# Side-chain swaps in a minibinder against RimM

The target is ribosome maturation factor RimM from Bacteroidota.

Target sequence: MLILEGAKAGRISKPYGLRGEVNTILEPQAGNNIEPDNPLFIDIDGQRVPFFVEEVELVSSEQAIIKFEFVDTLEAARVVSGCDIYFDMRHQPDPSDSGNEMANLIGYTASDKASGLLGKISDYLPHPMNPVFVIQFEAKELIVPAVRDFIDHINPKEKSIQFILPEGLTSL

Starting binder: SKQYMIALNITKWMLRKGYITEEDEALLMKFFEDYDAAGGDVEEALAKVPPEDLPRIYSLLALYQYVKRRFRQ

Predicted structure:
């Protein structure tokens, strides 16, 4: 087993009421670190998904009633019931670490490891936290996040770049 | 649905981390609302996106999938 990352806060036991609140069973002293407007990470199907706390009511040292943002109905509360909750994610996404280097890729031929040829990079939009490439193929444009995790490799000699794009981009 | 709650929360987190703007958040949340209302029919949800917004929506969805994948245990 890998060493656990992110301290466990507890577990959602069951819905409380009809408007989306949930009962939670807390690890010792965990309640002291649960604050409104901060996220807890609910483990849903192996993913620690951030859910922002709207309100917390400490019932005891081991129990709290929590209202999470976007969990607004009994049905929604049932969906998250039984899930473990954590204070941290295991690994934080890297938003972007290059502006100048990415601009130099304009003109490169872009391909995706799974999908093949995407086209030619025609523009780089250096939005501080959402940088993107514009890729032209014939009369179509494709917008690809300019983040290092989506780049398999860059070949400056051949002026080519290969991406590893998420399934959602190619299916949506 | 479960997918819808996950999508909304990750979108909010992306805003809080500065990965997207408030305008991007609104666009992405509207798409997820339409996607959920369509029972998960991507083509139906995309059909409701104005054509001028489609390139941005694709970029936001790619970023969303990247972020969502990084939450895996």

All structures and outcomes here are computed, so each verdict reflects a predicted interface and not a measured affinity.

## Helix 4 and the loop after helix 1

Binder Arg56, in helix 4, has no steady contact with the target. What happens when Arg56Glu reverses its charge? The predicted effect is neutral, and the starting design stays. Glu56 finds no partner either, although the pose shifts and binder Tyr66 stops packing against target Asp149. The charge probably lies too far from the target to matter.

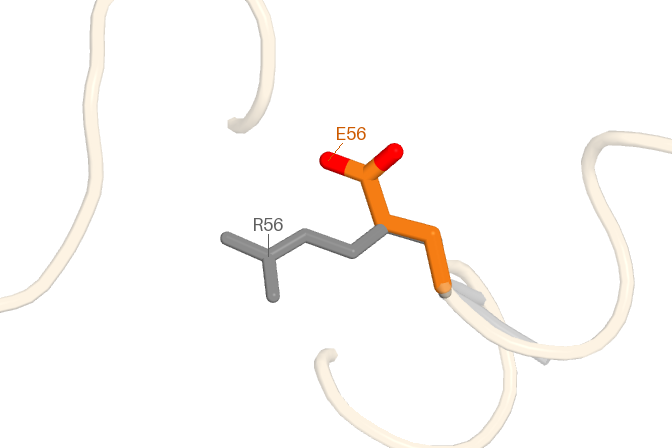
Arg56Glu, with the old binder overlaid on the new pose, the old side chain gray and the new one orange; target residues, blue in these close-ups, are too distant to appear. Only one of the repeated predictions is pictured each time, with dashes for its possible hydrogen bonds; the text goes by what most predictions agree on, which may be fewer bonds.

The binder's loop residue Tyr19 hydrogen-bonds to the backbone of target Pro93 and packs against Pro93, Pro95 and Met129, while binder Arg69 grazes target Asp149 and Phe150. How does Tyr19Phe + Arg69Tyr fare? Predicted binding hardly changes, and neither swap is kept. In a shifted pose, Phe19 lacks the hydrogen bond but lies against target Pro93, Asp94, Pro95 and Ser98, and Tyr69 hydrogen-bonds to target Asp149. Gains and losses may cancel.

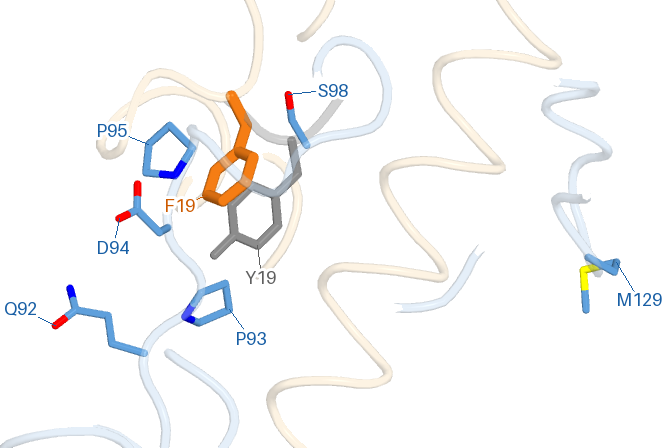
Tyr19Phe beside target Pro93, Asp94, Pro95, Ser98 and Met129.

Tyr58, in the binder's helix 4, only brushes target Ile143 and Leu169. What does Tyr58Lys do? It is predicted to boost binding, and this variant becomes the best design so far. Lys58 itself makes no steady target contact. Elsewhere, binder Arg16 replaces Lys12 in a salt bridge with target Glu69, and binder Gln65 reaches target Leu172, while binder Asn9 loses touch with target Phe70. The benefit seems indirect, and the contacts do not explain it.

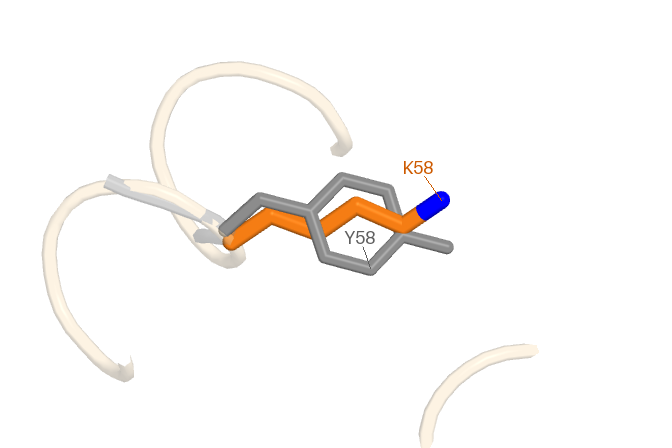
Tyr58Lys, with the old binder overlaid on the new pose and no target residue near enough to draw.

## Helix 3 and the middle of helix 1

Binder Glu43, in helix 3, has no lasting partner on the target. Does removing its charge with Glu43Gln matter? The swap is predicted to be neutral and is dropped. Gln43 also stays out of contact, so the target presumably has little way to distinguish the acid from the amide.

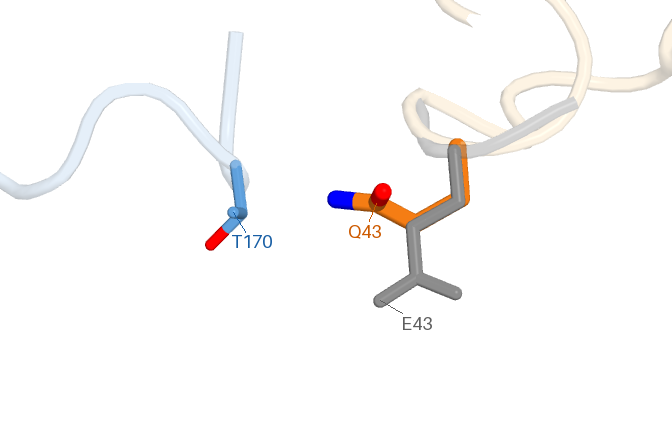
Glu43Gln near target Thr170, with the old binder overlaid on the new pose.

In helix 1, binder Asn9 rests against target Phe51. What comes of shortening it with Asn9Ala? The variant is expected to be a stronger binder and is carried forward. Ala9 still packs against Phe51. Binder Met5 now reaches target Phe70 and Val71, and binder Ile10 meets target Val49, although the Arg16 salt bridge to target Glu69 goes. Alanine favors helices and brings no polar amide to this hydrophobic surface, which may let helix 1 settle more snugly.

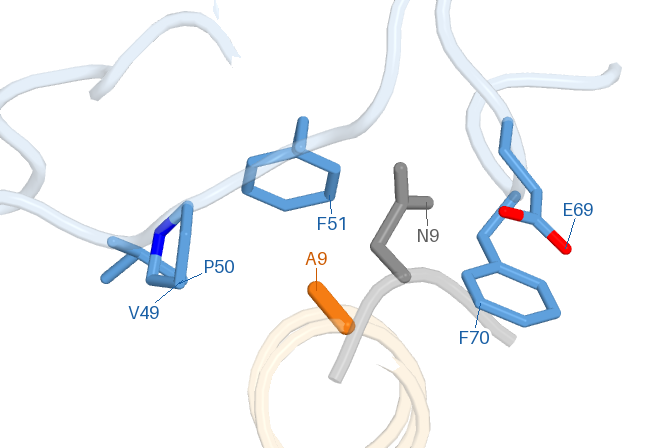
Asn9Ala among target Val49, Pro50, Phe51, Glu69 and Phe70.

## Helix 4 and the binder's tail

Binder Leu60 makes only glancing contact with target Ile143. How does the polar replacement Leu60Asn compare? Predicted binding stays about level, so leucine remains. Asn60 skims Ile143 in the same way, while binder Met29 gains contact with target Phe70 and binder Trp13 loses target Met89. Such a marginal position probably contributes little with either side chain.

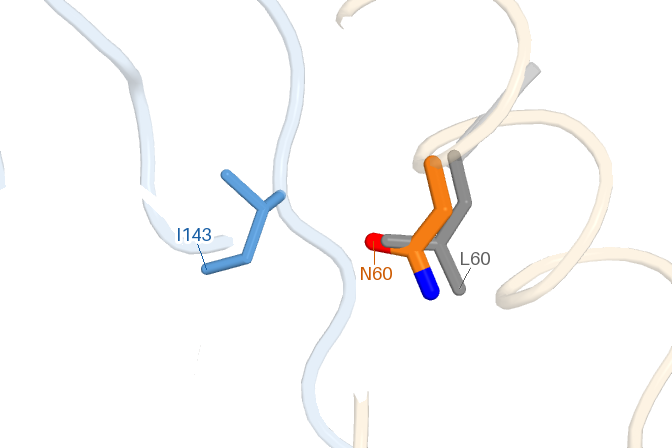
Leu60Asn next to target Ile143.

Binder Lys68 packs against target Gln47 and shares a hydrogen bond with it that involves the backbone. What about the much bulkier Lys68Trp? The predicted effect is negligible, and the swap is set aside. Trp68 keeps both interactions, though the pose moves and binder Ile10 and Tyr19 shed some packing. A bond made through the backbone may explain why such different side chains serve about equally.

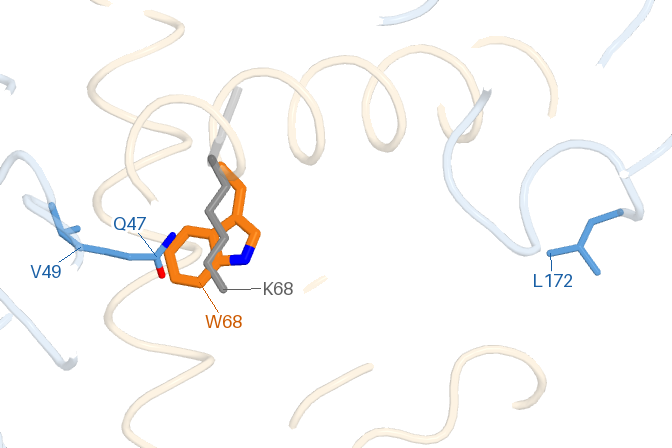
Lys68Trp with target Gln47, Val49 and Leu172.

Arg72, in the binder's tail, also leans on target Gln47. Does Arg72His change anything? The variant is expected to bind about as well as the best design so far, which stays in place. His72 packs against the same glutamine, suggesting that this contact needs neither arginine's length nor its full charge.

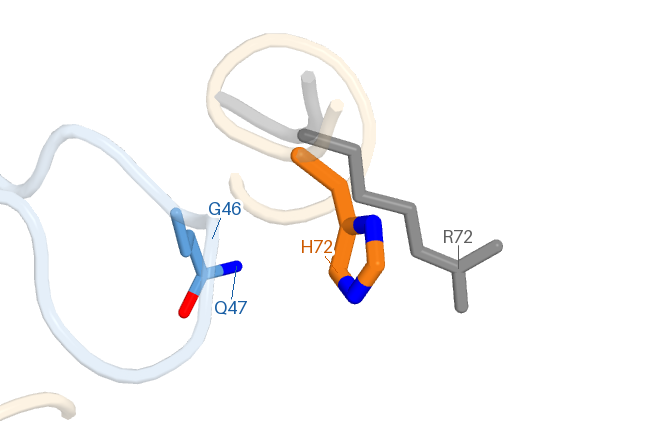
Arg72His beside target Gly46 and Gln47.

Binder Lys17 has no steady target contact. Binder Phe71 packs against target Phe41, Arg48, Pro50 and Met89, and its backbone hydrogen-bonds to that of Arg48. Where does Lys17Gln + Phe71Leu lead? The pair is predicted to be beneficial, and both swaps are adopted. Gln17 hydrogen-bonds to target Arg90, which a lysine would tend to repel. Leu71 keeps the backbone bond and the packing against Phe41 and Pro50, and binder Arg16 gains a salt bridge to target Asp37. Either swap, or both, could account for the gain.

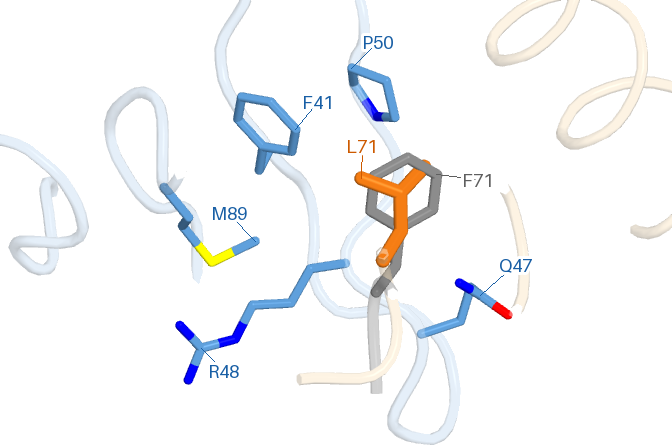
Phe71Leu among target Phe41, Gln47, Arg48, Pro50 and Met89.

Binder Phe32, Arg56 and Arg70 now make no steady target contact, and binder Gln73 just grazes target Arg48. What is the result of Phe32Pro + Arg56Tyr + Arg70Tyr + Gln73Asn? The predicted effect is negative, and none is kept. Yet new contacts form in the shifted pose. Tyr56 meets target His127, Tyr70 lies along target His91, Gln92 and Pro93, and Asn73 hydrogen-bonds to target Asp43, Gly46 and Arg48. Against that, binder Arg16 loses its salt bridge to target Asp37. Pro32 has no steady target partner and might disrupt helix 2, but no swap can be singled out.

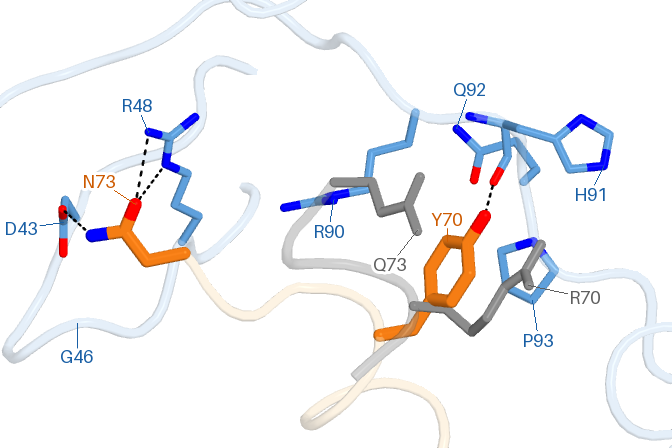
Arg70Tyr and Gln73Asn with target Asp43, Gly46, Arg48, His91, Gln92 and Pro93.

## Helix 1 and the other helices

Binder Met5 nestles among target Phe51, Val71, Ala76 and Val79. How does this hydrophobic patch respond to Met5Phe? The swap is predicted to diminish binding, so methionine stays. Phe5 retains Ala76 and Val79 but loses Phe51 and Val71. A rigid ring probably cannot follow this surface as comfortably as a flexible chain.

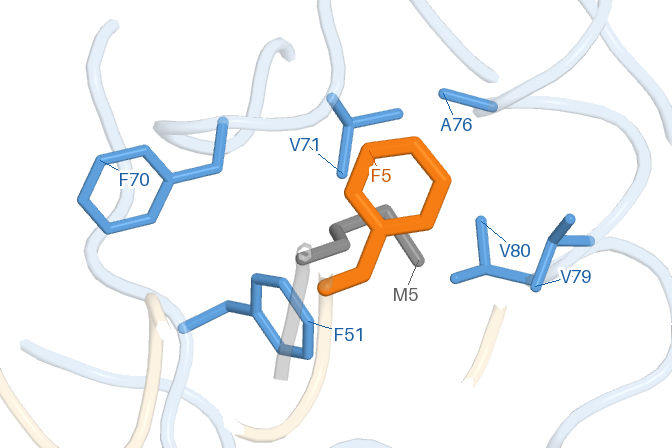
Met5Phe among target Phe51, Phe70, Val71, Ala76, Val79 and Val80.

At this stage binder Val42, in helix 3, makes no steady contact with the target. What does the longer side chain of Val42Met do? The prediction is essentially unchanged, and valine is retained. Met42 reaches target Leu169, and binder Phe32 picks up target Leu172. Extra packing at this end of the target chain appears to count for little.

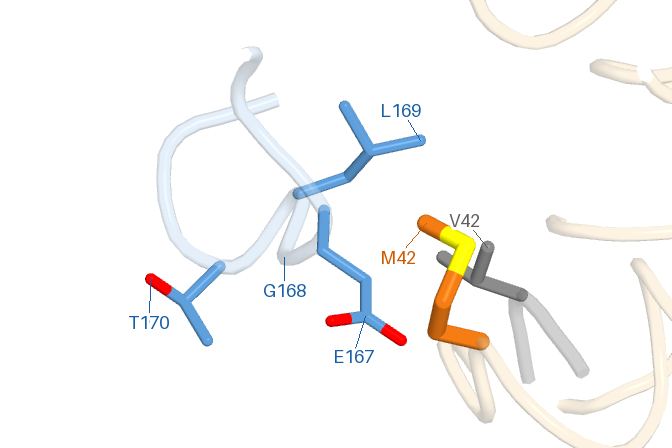
Val42Met near target Glu167, Gly168, Leu169 and Thr170.

Binder Lys12 packs against target Phe52 and Phe70 and forms a salt bridge with Glu69. In helix 4, Ala62 has no steady partner, Leu63 brushes target Val132 and Pro145, and Leu71 holds target Phe41, Pro50 and the Arg48 backbone. How does Lys12Tyr + Ala62Phe + Leu63Asp + Leu71Met turn out?

The predicted effect is positive, making this the best design so far. The pose shifts, and Tyr12 gives up the salt bridge while packing against target Phe52, Glu69 and Phe70. Phe62 and Asp63 only skim target Asn130. Met71 trades Phe41 for target Leu4, keeping Pro50 and the backbone bond, and binder Gln73 adds a backbone bond to target Gly46. An aromatic ring beside the target's phenylalanines is a plausible contributor, but the swaps are tested only together.

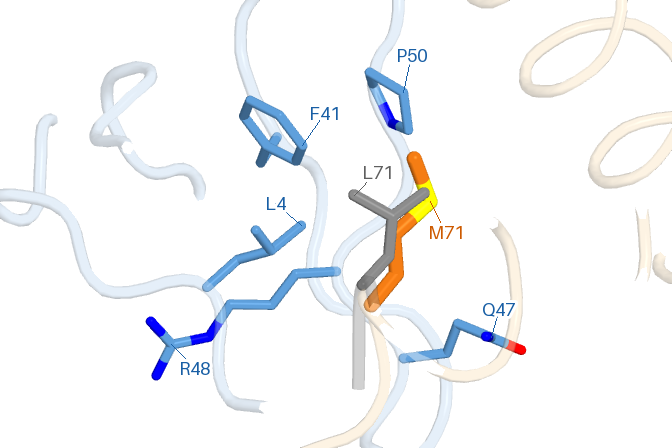
Leu71Met with target Leu4, Phe41, Gln47, Arg48 and Pro50, the old binder overlaid on the new pose.

In this design, binder Met5 packs against target Phe51 and Val79. What does Met5Phe do in the new setting? The variant is expected to be a much weaker binder and is discarded. This time Phe5 touches more of the target, adding Phe70, Val71, Ala76 and Val80, but the pose shifts. Both phenylalanine variants are consistent with a ring that fits awkwardly, however much surface it reaches.

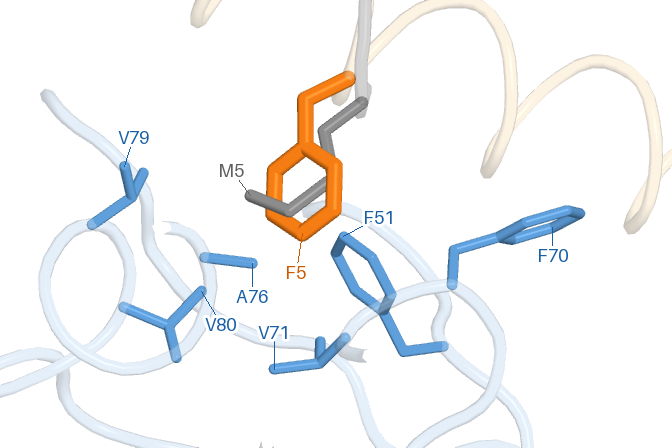
Met5Phe in the Tyr12-containing design, with target Phe51, Phe70, Val71, Ala76, Val79 and Val80.

Glutamine is close to methionine in length, but polar. How does Met5Gln fare where the binder's methionine meets target Phe51 and Val79? It is predicted to be strongly deleterious, and Met5 remains. Gln5 hydrogen-bonds to the backbone of target Phe70 but loses the hydrophobic packing. That bond probably cannot repay the cost of placing an amide among nonpolar side chains.

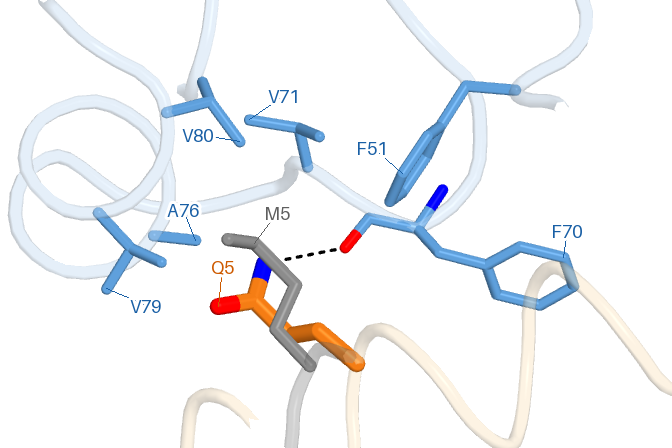
Met5Gln among target Phe51, Phe70, Val71, Ala76, Val79 and Val80.

Binder Gln17 now only grazes target Phe52. What follows from Gln17Phe? The swap is predicted to diminish binding and is not taken up. Phe17 packs against target Arg90, the residue glutamine hydrogen-bonds to in an earlier pose. This edge may prefer an uncharged polar side chain, though the contacts do not settle the reason.

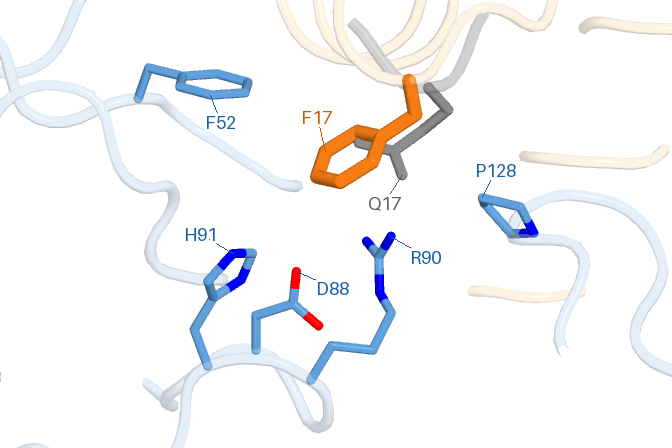
Gln17Phe with target Phe52, Asp88, Arg90, His91 and Pro128, the old binder overlaid on the new pose.

## What RimM asks of a binder

The best design overall carries Asn9Ala + Lys12Tyr + Lys17Gln + Tyr58Lys + Ala62Phe + Leu63Asp + Phe71Met. It is expected to be a far stronger binder than the starting design, and its interface is predicted with confidence.

Final binder: SKQYMIALAITYWMLRQGYITEEDEALLMKFFEDYDAAGGDVEEALAKVPPEDLPRIKSLLFDYQYVKRRMRQ

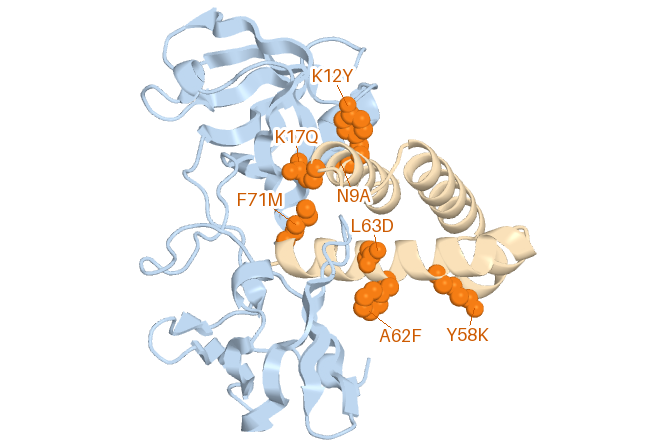
The final complex, with the target pale blue, the binder pale orange and the side chains that differ from the start shown as orange spheres.

The predictions favor a binder whose helix 1 covers the target's hydrophobic surface. Position 5 does best with flexible, nonpolar methionine against target Phe51 and Val79, and position 9 prefers small alanine to asparagine beside Phe51. Binder Ile6 covers target Ile44 and Val49, Trp13 covers Pro50 and Phe52, and Leu8 joins Met29 of helix 2 on Phe70. Tyrosine at binder position 12 fits alongside them, though its individual contribution is unknown. Salt bridges flank this patch, from binder Lys2 to target Asp45 and from binder Arg16 to target Asp37. Of these helix 1 contacts, only positions 5, 9 and 12 are varied.

A second anchor lies at the binder's far end, where residues 71 and 73 make backbone hydrogen bonds with target Arg48 and Gly46. Position 71 accommodates several hydrophobic side chains against target Pro50. Binder positions 42, 43, 56, 60, 68 and 72 tolerate the single swaps tried, while lysine is favored over tyrosine at 58 without a steady contact.

The predictions argue against phenylalanine or glutamine at binder position 5 and phenylalanine at 17, and proline within helix 2 is suspect. Above all, they favor a good fit on the hydrophobic patch over simply adding contacts.